The target is a response regulator from Stappia.

Target sequence: MTARVLIVDDAITLTGFLKDLIEQDGYLVDTADTAGTARAALSAHPPDIVLLDAELPDGTGYALCQSMRGDPLSREIPVVMMSACSRAVDIEKGQALGADAHLAKPFTASELMSVVARLLTETPGLAGRANA

Starting minibinder sequence: SEKEEIERMIKILKSDGLVIAQMIEVIIKRIKELREELEEEEDEEEREEIEEEIEVAREILRILEKLGEMLMEALKELKEALEQ

Computed backbone of the complex, before any changes:
């Protein structure tokens, strides 16, 4: 059983590298470039983890994370926030809205894959879905 | 093997590409923010300072875009070598 990662980011070049590297580590990857398309993807192909940019063209990633926590279909899905802002208050904001981790841009492939693997192994019901 | 070495080099370049792509997006967003600040600023000395920041950010962007182009060309060459 292969874990599914949803990337929500409107930066096409960045999303391309993320998808390529994550797939190379054995995951299935879907992408969305707005909060609206992310909501559609959450319904159509529920992911096991979401990588979520803090700034989206139709709102903030924080608002999407908050709405995921209010929806029974998505409230247990681990969320990693990706943002240029990594101050303690920004991390605390993400945590208060339900994010499980925060990656400060620019982050490395190693940092990305470590966070993904950790959250998939630490989340009840998902531990068997992390690639070995 | 020679094939395994090429594959290792490709992975390194993809990891570098991930970092460069993020730096480009951060700089583009910073330029957009500075332009919005400039539209709202009426003090000429402050406007000049903002314009200088925009020019520095544009120069950083040009350097990063050139690095990205070189990286993409290197990736193309390595992928072609792998397929031979």
């Amino acid at each position: 059983m292969t874990a599914r990662v949803l990337i929500v980011d409107d930066a096409i070049t960045l999303t391309g590298f993320l998808k390529d590297l994550i797939e190379q580590d054995g995951y299935l990857v879907d992408t969305a470039d707005t909060a609206g398309t992310a909501r559609a993807a959450l319904s159509a192909h529920p992911p096991d983890i979401v990588l979520l940019d803090a700034e989206l063209p139709d709102g903030t990633g924080y608002a999407l994370c908050q709405s995921m926590r209010g929806d029974p279909l998505s409230r247990e899905i681990p969320v990693v926030m990706m943002s240029a802002c990594s101050r303690a208050v920004d991390i605390e904001k993400g945590q208060a809205l339900g994010a499980d981790a925060h990656l400060a841009k620019p982050f490395t492939a190693s940092e990305l894959m470590s966070v993904v693997a950790r959250l998939l192994t630490e989340t009840p019901g998902l531990a068997g879905r992390a690639n070995a | 093997s020679e094939k395994e070495e090429i594959e290792r080099m490709i992975k390194i370049l993809k990891s570098d590409g991930l970092v460069i792509a993020q730096m480009i997006e951060v700089i583009i967003k910073r330029i957009k923010e500075l332009r919005e600040e400039l539209e709202e600023e009426e003090d000429e000395e402050e406007r000049e300072e903002i314009e200088e920041e925009i020019e520095v950010a544009r120069e950083i962007l040009r350097i990063l875009e050139k690095l990205g182009e070189m990286l993409m060309e290197a990736l193309k060459e390595l992928k072609e070598a792998l397929e031979q």

All structures and outcomes here were predicted computationally, and none has been tested by experiment.

## Round 1: V19S and L75K

Given V19S and L75K, the variant was expected to fall far short of the starting design in binding the target. Val19, on the binder's first helix, had only grazed target Pro106, Phe107 and Thr108, while Leu75, on the second, had rested against target Phe17. The variant could not be placed reliably and was dropped. Putting a charge beside an aromatic ring may have spoiled a hydrophobic contact, though the serine could share the blame.

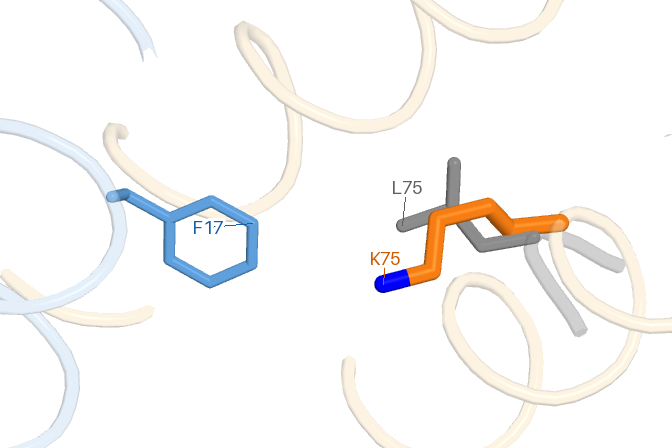
L75K beside target Phe17, with the variant laid onto the earlier design's pose, the old side chain in gray, the new in orange and the target's residues in blue. Each close-up shows one of several predicted models, with close polar atoms joined by dashes; the text counts only contacts that most of the models share.

## Round 2: Q22T

Against the target, Q22T made for a better predicted binder and was carried forward. Like the glutamine, Thr22 on the first helix lay against target Leu14, Lys105, Pro106 and Phe107 and hydrogen-bonded to the Phe107 backbone. The gains came nearby: binder Leu18 reached target Phe107, binder Val19 settled on target Thr108, and binder Lys14 hydrogen-bonded to target Gln24. Making the same backbone bond with a shorter side chain probably let the helix sit more snugly.

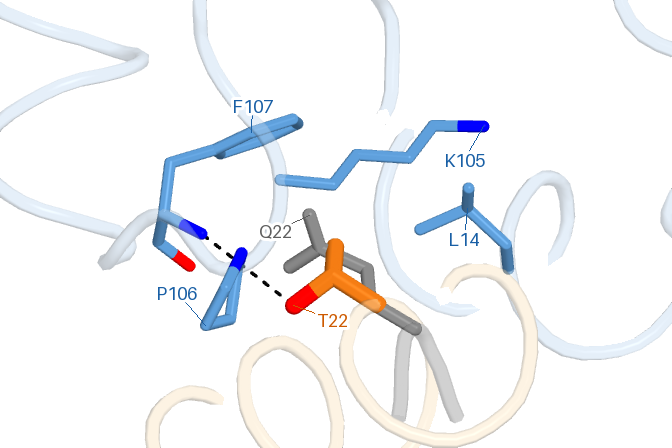
Q22T among target Leu14, Lys105, Pro106 and Phe107.

## Round 3: M23W and E25Y

With M23W and E25Y in place, predicted binding was far weaker than for the best design so far. On the first helix, Met23 had leaned on target Pro106, and Glu25 on target Ala11 and Lys105. No dependable binding mode emerged, and neither substitution was kept. Two bulky rings may have been more than these target loops could accommodate.

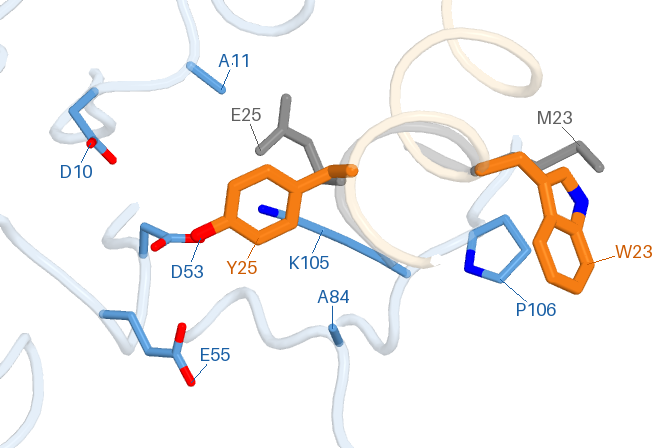
M23W and E25Y near target Ala11, Asp53, Lys105 and Pro106.

## Round 4: S15M and L18V

Given S15M and L18V, the variant was expected to surpass the best design so far, and both first-helix substitutions were kept. Binder Ser15 had only brushed target Leu21 and Ala109, whereas the longer, nonpolar methionine packed against that leucine. Binder Val18 retained target Leu18, Phe107 and Ala109, but exchanged target Phe17 and Leu21 for Leu14.

Around them, binder Lys14 picked up target Phe17 and lost its bond to Gln24, binder Ala21 left target Thr13, and binder Glu25 moved from target Ala11 toward the like charges of Asp9 and Asp53. A better hydrophobic fit plausibly outweighed those costs, but neither substitution can be credited alone.

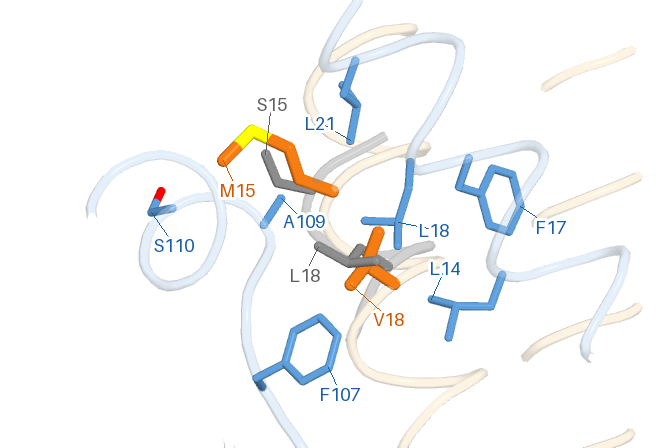
S15M and L18V against target Leu14, Phe17, Leu18, Leu21, Phe107 and Ala109.

## Round 5: V18H and V19W

Against the target, V18H with V19W made for a far worse predicted binder. Binder Val18 had nestled among target Leu14, Leu18, Phe107 and Ala109, with its neighbour Val19 on target Thr108. The variant had no trustworthy placement and was discarded. Either a polar ring in that hydrophobic patch or a large indole beside it could have been responsible.

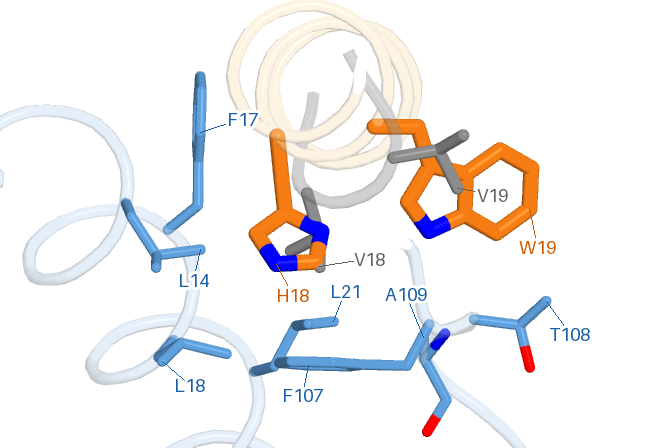
V18H and V19W with target Leu14, Leu18, Phe107, Thr108 and Ala109.

## Round 6: V19M

With V19M in place, modelled binding was about the same as for the best design so far. The methionine kept the valine's contact with target Thr108 and extended to Pro106. The extra reach brought no evident benefit, as might happen at the rim of an interface, so the binder retained Val19.

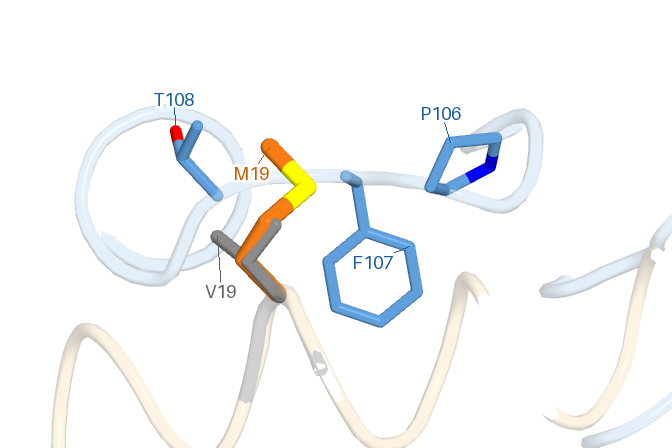
V19M beside target Pro106, Phe107 and Thr108.

## Round 7: E25A and L71M

Given E25A and L71M, the variant was expected to fall well below the best design so far. Binder Ala25 still touched target Lys105 and escaped the repulsion from Asp9 and Asp53, but gave up the salt bridge to that lysine. On the second helix, Met71 only skimmed target Phe17, where the leucine had packed.

Binder Lys14, Met15 and Val18 also lost contact with target Phe17, Leu21 and Leu14, respectively. New contacts, including a salt bridge from binder Lys79 to target Asp20, apparently could not offset this looser packing, and the pair was dropped.

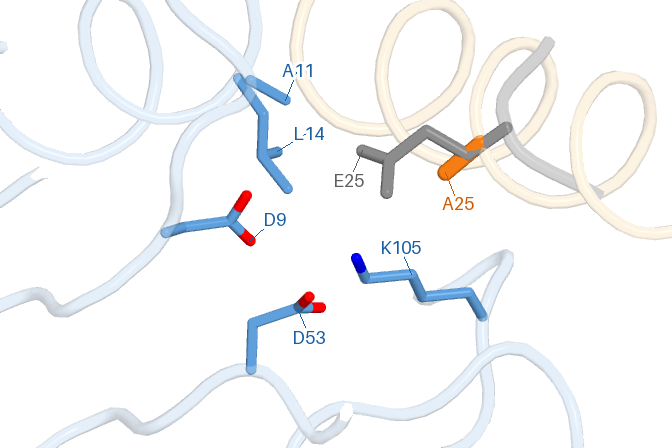
E25A near target Asp9, Asp53 and Lys105.

## Round 8: A21L and K29Y

Against the target, A21L with K29Y made for a better computed binder, and both joined Q22T, S15M and L18V. Binder Ala21 had touched only target Leu14, while the leucine spanned Thr13, Leu14 and Phe17. Farther along the first helix, Tyr29 gave up the lysine's salt bridge to target Glu55 but kept Ala84 and added Cys85. Binder Val26 also packed against target Ala84. Broader nonpolar coverage is a likely explanation, although the two contributions cannot be separated.

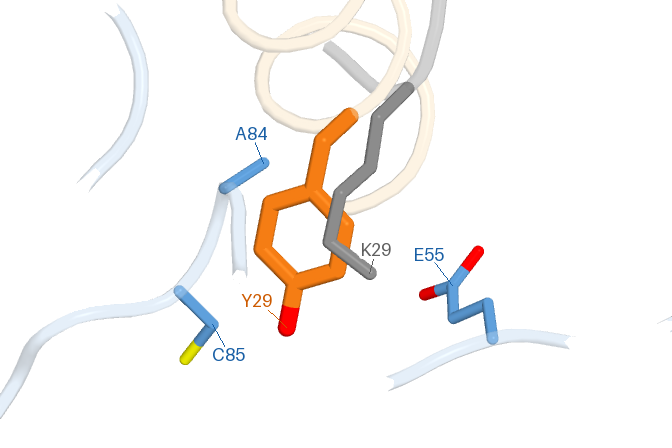
K29Y beside target Glu55, Ala84 and Cys85.

## Round 9: E33Y

With E33Y in place, predicted binding was essentially that of the best design so far. Binder position 33 lies on the first helix beyond the contacting stretch, and neither glutamate nor tyrosine engaged the target steadily. The ring presumably had nothing to settle against, and Glu33 stayed.

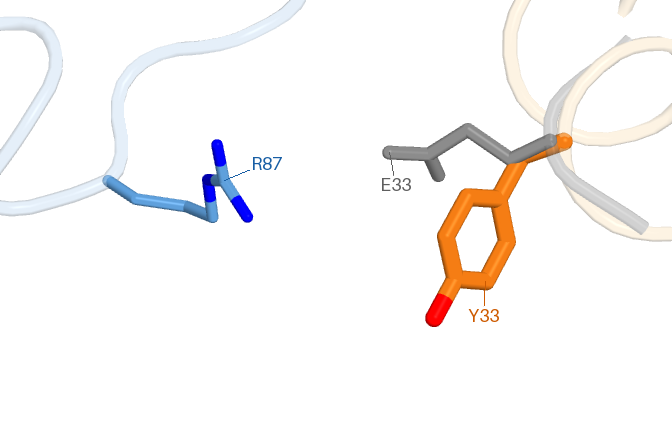
E33Y with target Arg87.

## Round 10: V18A and Y29R

Given V18A and Y29R, the variant was expected to bind much less well than the best design so far. Binder Val18 had filled the patch around target Leu14 and Phe107, and binder Tyr29 had covered target Ala84 and Cys85. The variant found no convincing position and was set aside. Alanine may have left a gap, and arginine may have been a poor stand-in for the ring.

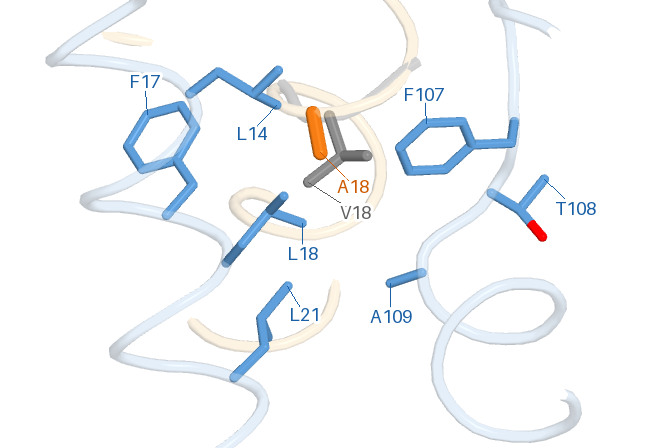
V18A facing target Leu14, Leu18, Phe107 and Ala109.

## Round 11: E2R and K32R

Against the target, E2R with K32R made for a practically unchanged binder in the prediction. Position 2, at the start of the first helix, had no lasting target contact with either side chain. Binder Arg32 formed a salt bridge with target Glu55, which the lysine had hardly reached. Exposed ion pairs compete with water, which may be why it added so little. Neither substitution was kept.

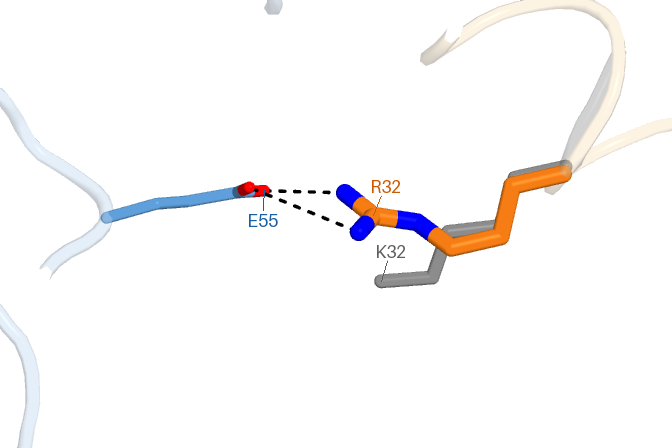
K32R beside target Glu55.

## Round 12: K14V

With K14V in place, computed binding was weaker than for the best design so far. The valine still lay against target Phe17, Asp20 and Leu21 but could not make the lysine's salt bridge to Asp20. Binder Lys79 paired with that aspartate instead, while binder Lys11 and Met15 slid off target Leu21 and binder Val18 lost target Leu14. Lys14 was retained, and its charge may help hold the first helix in register.

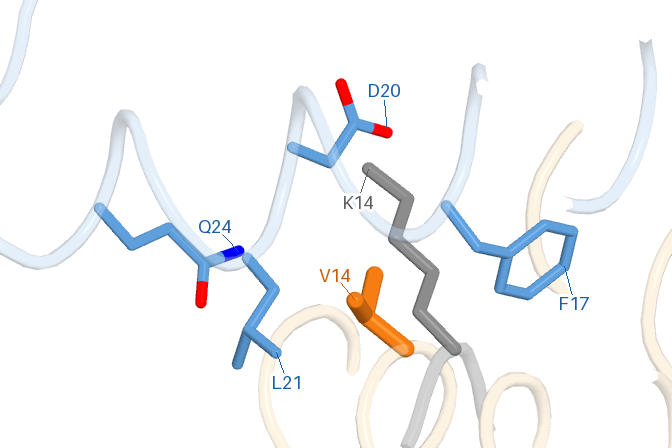
K14V among target Phe17, Asp20, Leu21 and Gln24.

## Round 13: G17R and V18I

Given G17R and V18I, the variant was expected to trail the best design so far by a wide margin. On the first helix, Arg17 pressed against target Phe17, which the glycine had scarcely met, and binder Leu71 lost that ring. Binder Ile18 gained target Phe17 and Leu21 but left Ala109. The added bulk may have crowded the second helix off Phe17, and the pair was rejected.

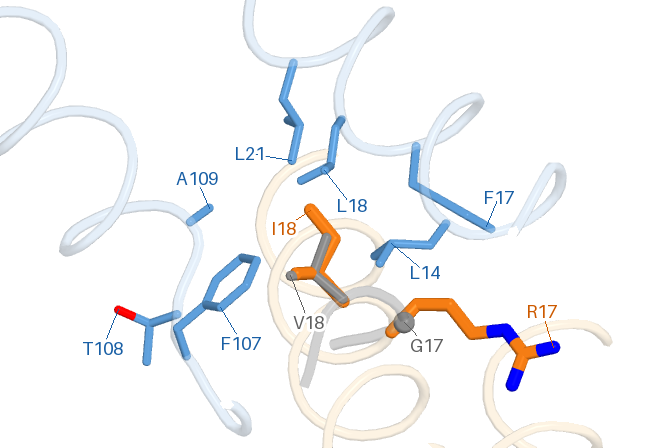
G17R and V18I with target Leu14, Phe17, Leu21, Phe107 and Ala109.

## Round 14: G17L and V18D

Against the target, G17L with V18D made for a worse predicted binder and was not kept. The binder docked differently, with its Leu17 on target Phe17. Its Asp18 abandoned the valine's hydrophobic patch, lying against target Thr108 and hydrogen-bonding to the Ala109 backbone. That move fits the high cost of burying a carboxylate, though the leucine may also have shifted the pose.

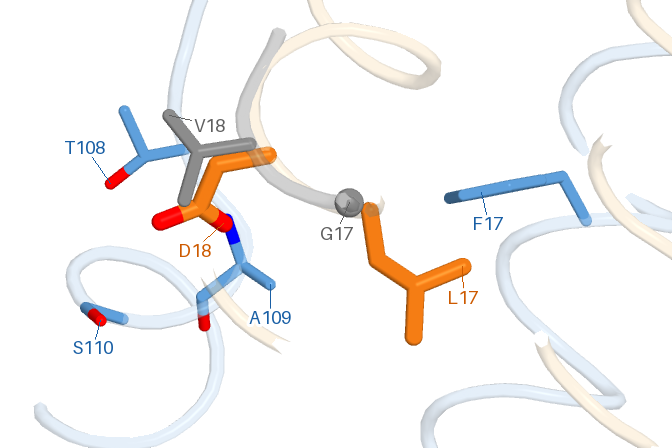
G17L and V18D near target Phe17, Thr108, Ala109 and Ser110, with the old binder laid onto the new pose.

## Round 15: K11H and V18W

With K11H and V18W in place, modelled binding was much weaker than for the best design so far. Lys11, early in the first helix, had rested on target Leu21, and binder Val18 had fitted between target Leu14, Leu18, Phe107 and Ala109. No reliable complex was obtained, and both were dropped. Tryptophan was probably too large for that space, but the histidine's part is unknown.

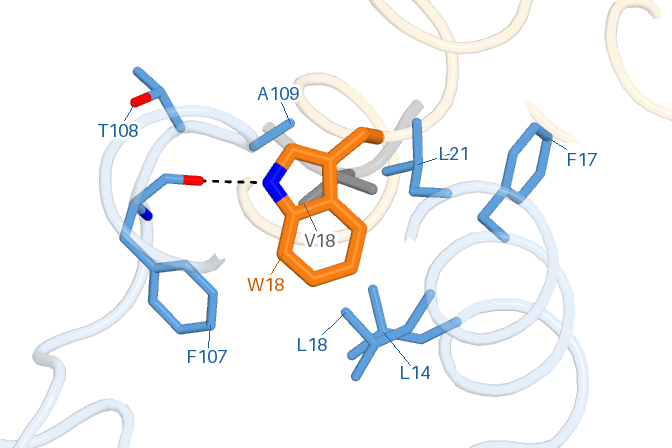
V18W with target Leu14, Leu18, Phe107 and Ala109.

## Round 16: V19L

Given V19L, the variant was expected to roughly equal the best design so far. The leucine traded the valine's packing on target Thr108 for glancing contact with Pro106, Phe107 and Thr108, while binder Met15 gained target Ala109. As with methionine, the position seemed to tolerate a medium-sized nonpolar side chain without profiting from it, and Val19 remained.

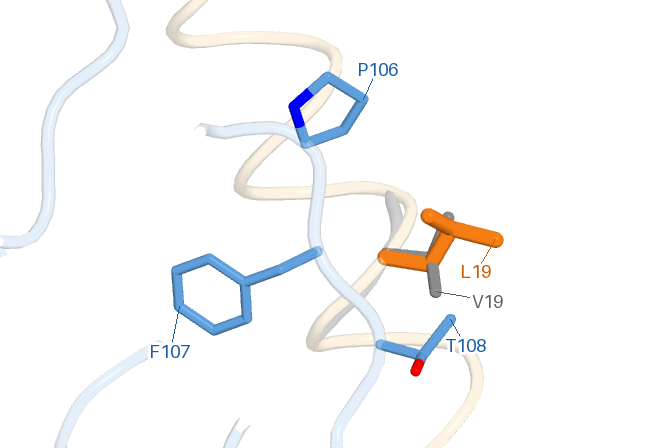
V19L beside target Pro106, Phe107 and Thr108.

## Round 17: E25A and A57V

Against the target, E25A with A57V left predicted binding about level, and neither was adopted. Binder Ala25 only grazed target Ala84 and Lys105, losing both the salt bridge to Lys105 and the repulsion from Asp9 and Asp53, effects that may have cancelled. Position 57, on the second helix, made no steady target contact before or after. This casts suspicion on L71M in round 7, although the surrounding design had changed since then.

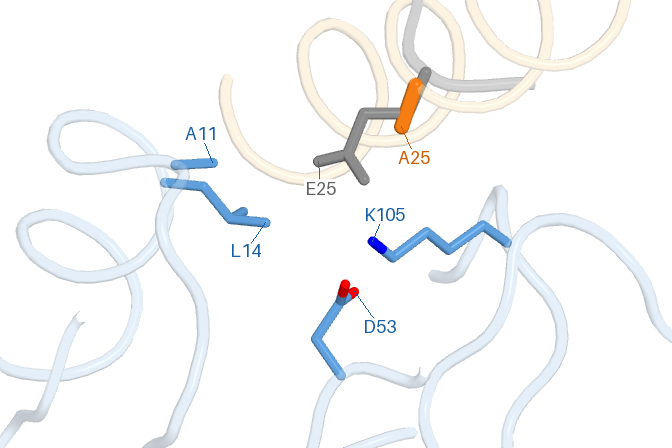
E25A near target Ala11, Leu14, Asp53 and Lys105.

## Round 18: E42G

With E42G in place, computed binding was about the same as for the best design so far. Position 42 sits in a binder loop, and neither residue held any contact with the target. Losing a charge and adding flexibility there apparently mattered little, and Glu42 stayed.

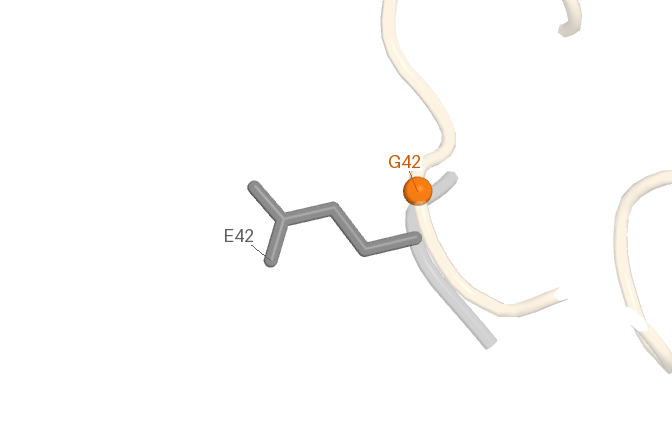
E42G, with no target residue close enough to be drawn.

## Round 19: K14R

Given K14R, the variant was expected to fall short of the best design so far. The arginine preserved the salt bridge to target Asp20 and the contact with Leu21 but lost Phe17, while binder Met15 gained target Ala109. Valine had kept the packing without the charge, and arginine kept the charge without all the packing. Lysine, which was retained, seems to suit the site by supplying both.

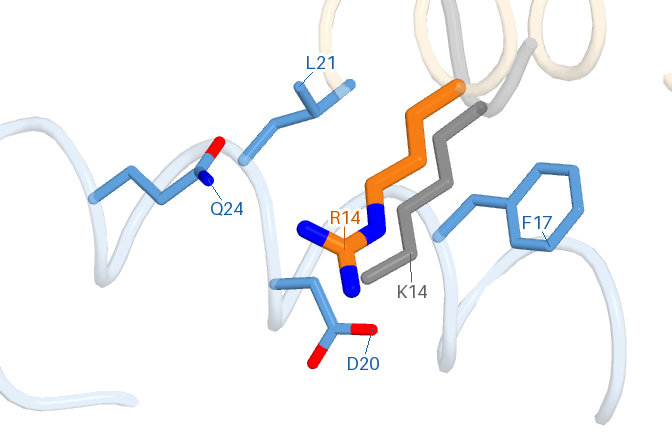
K14R among target Phe17, Asp20, Leu21 and Gln24.

## The resulting design

The best design overall carried S15M, L18V, A21L, Q22T and K29Y. It was predicted to bind far better than the starting design, with a confidently modelled interface.

Final sequence: SEKEEIERMIKILKMDGVVILTMIEVIIYRIKELREELEEEEDEEEREEIEEEIEVAREILRILEKLGEMLMEALKELKEALEQ

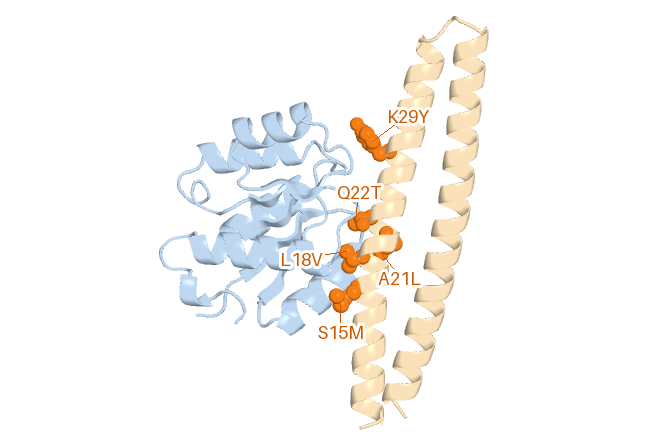
The whole final complex, with the target in pale blue, the binder in pale orange and the side chains that differ from the start as orange spheres.

## What this target wants from a binder

The predictions favor a helix laid across the hydrophobic surface formed by target Leu14, Phe17, Leu18, Leu21, Phe107 and Ala109. At its centre they favor compact binder side chains: valine at 18, and threonine at 22 to hydrogen-bond to the target's Phe107 backbone. Larger binder residues suit the flanks, with Met15 on target Leu21, Leu21 across target Thr13, Leu14 and Phe17, and Tyr29 on target Ala84 and Cys85, though each arrived as half of a pair. Lysine is preferred at binder position 14, where it meets both target Asp20 and Phe17. The second helix supplies nonpolar cover for that same ring through Leu71, Met72 and Leu75.

The predictions argue against replacing binder Val18 with anything smaller, larger, polar or charged, with the caveat that every such substitution had a partner. The same caveat applies to avoiding bulk at binder position 17, large rings at 19, 23 and 25, and changes to Leu71 or Leu75. They offer little reward for medium-sized nonpolar swaps at 19, a peripheral salt bridge at 32, or substitutions away from the interface.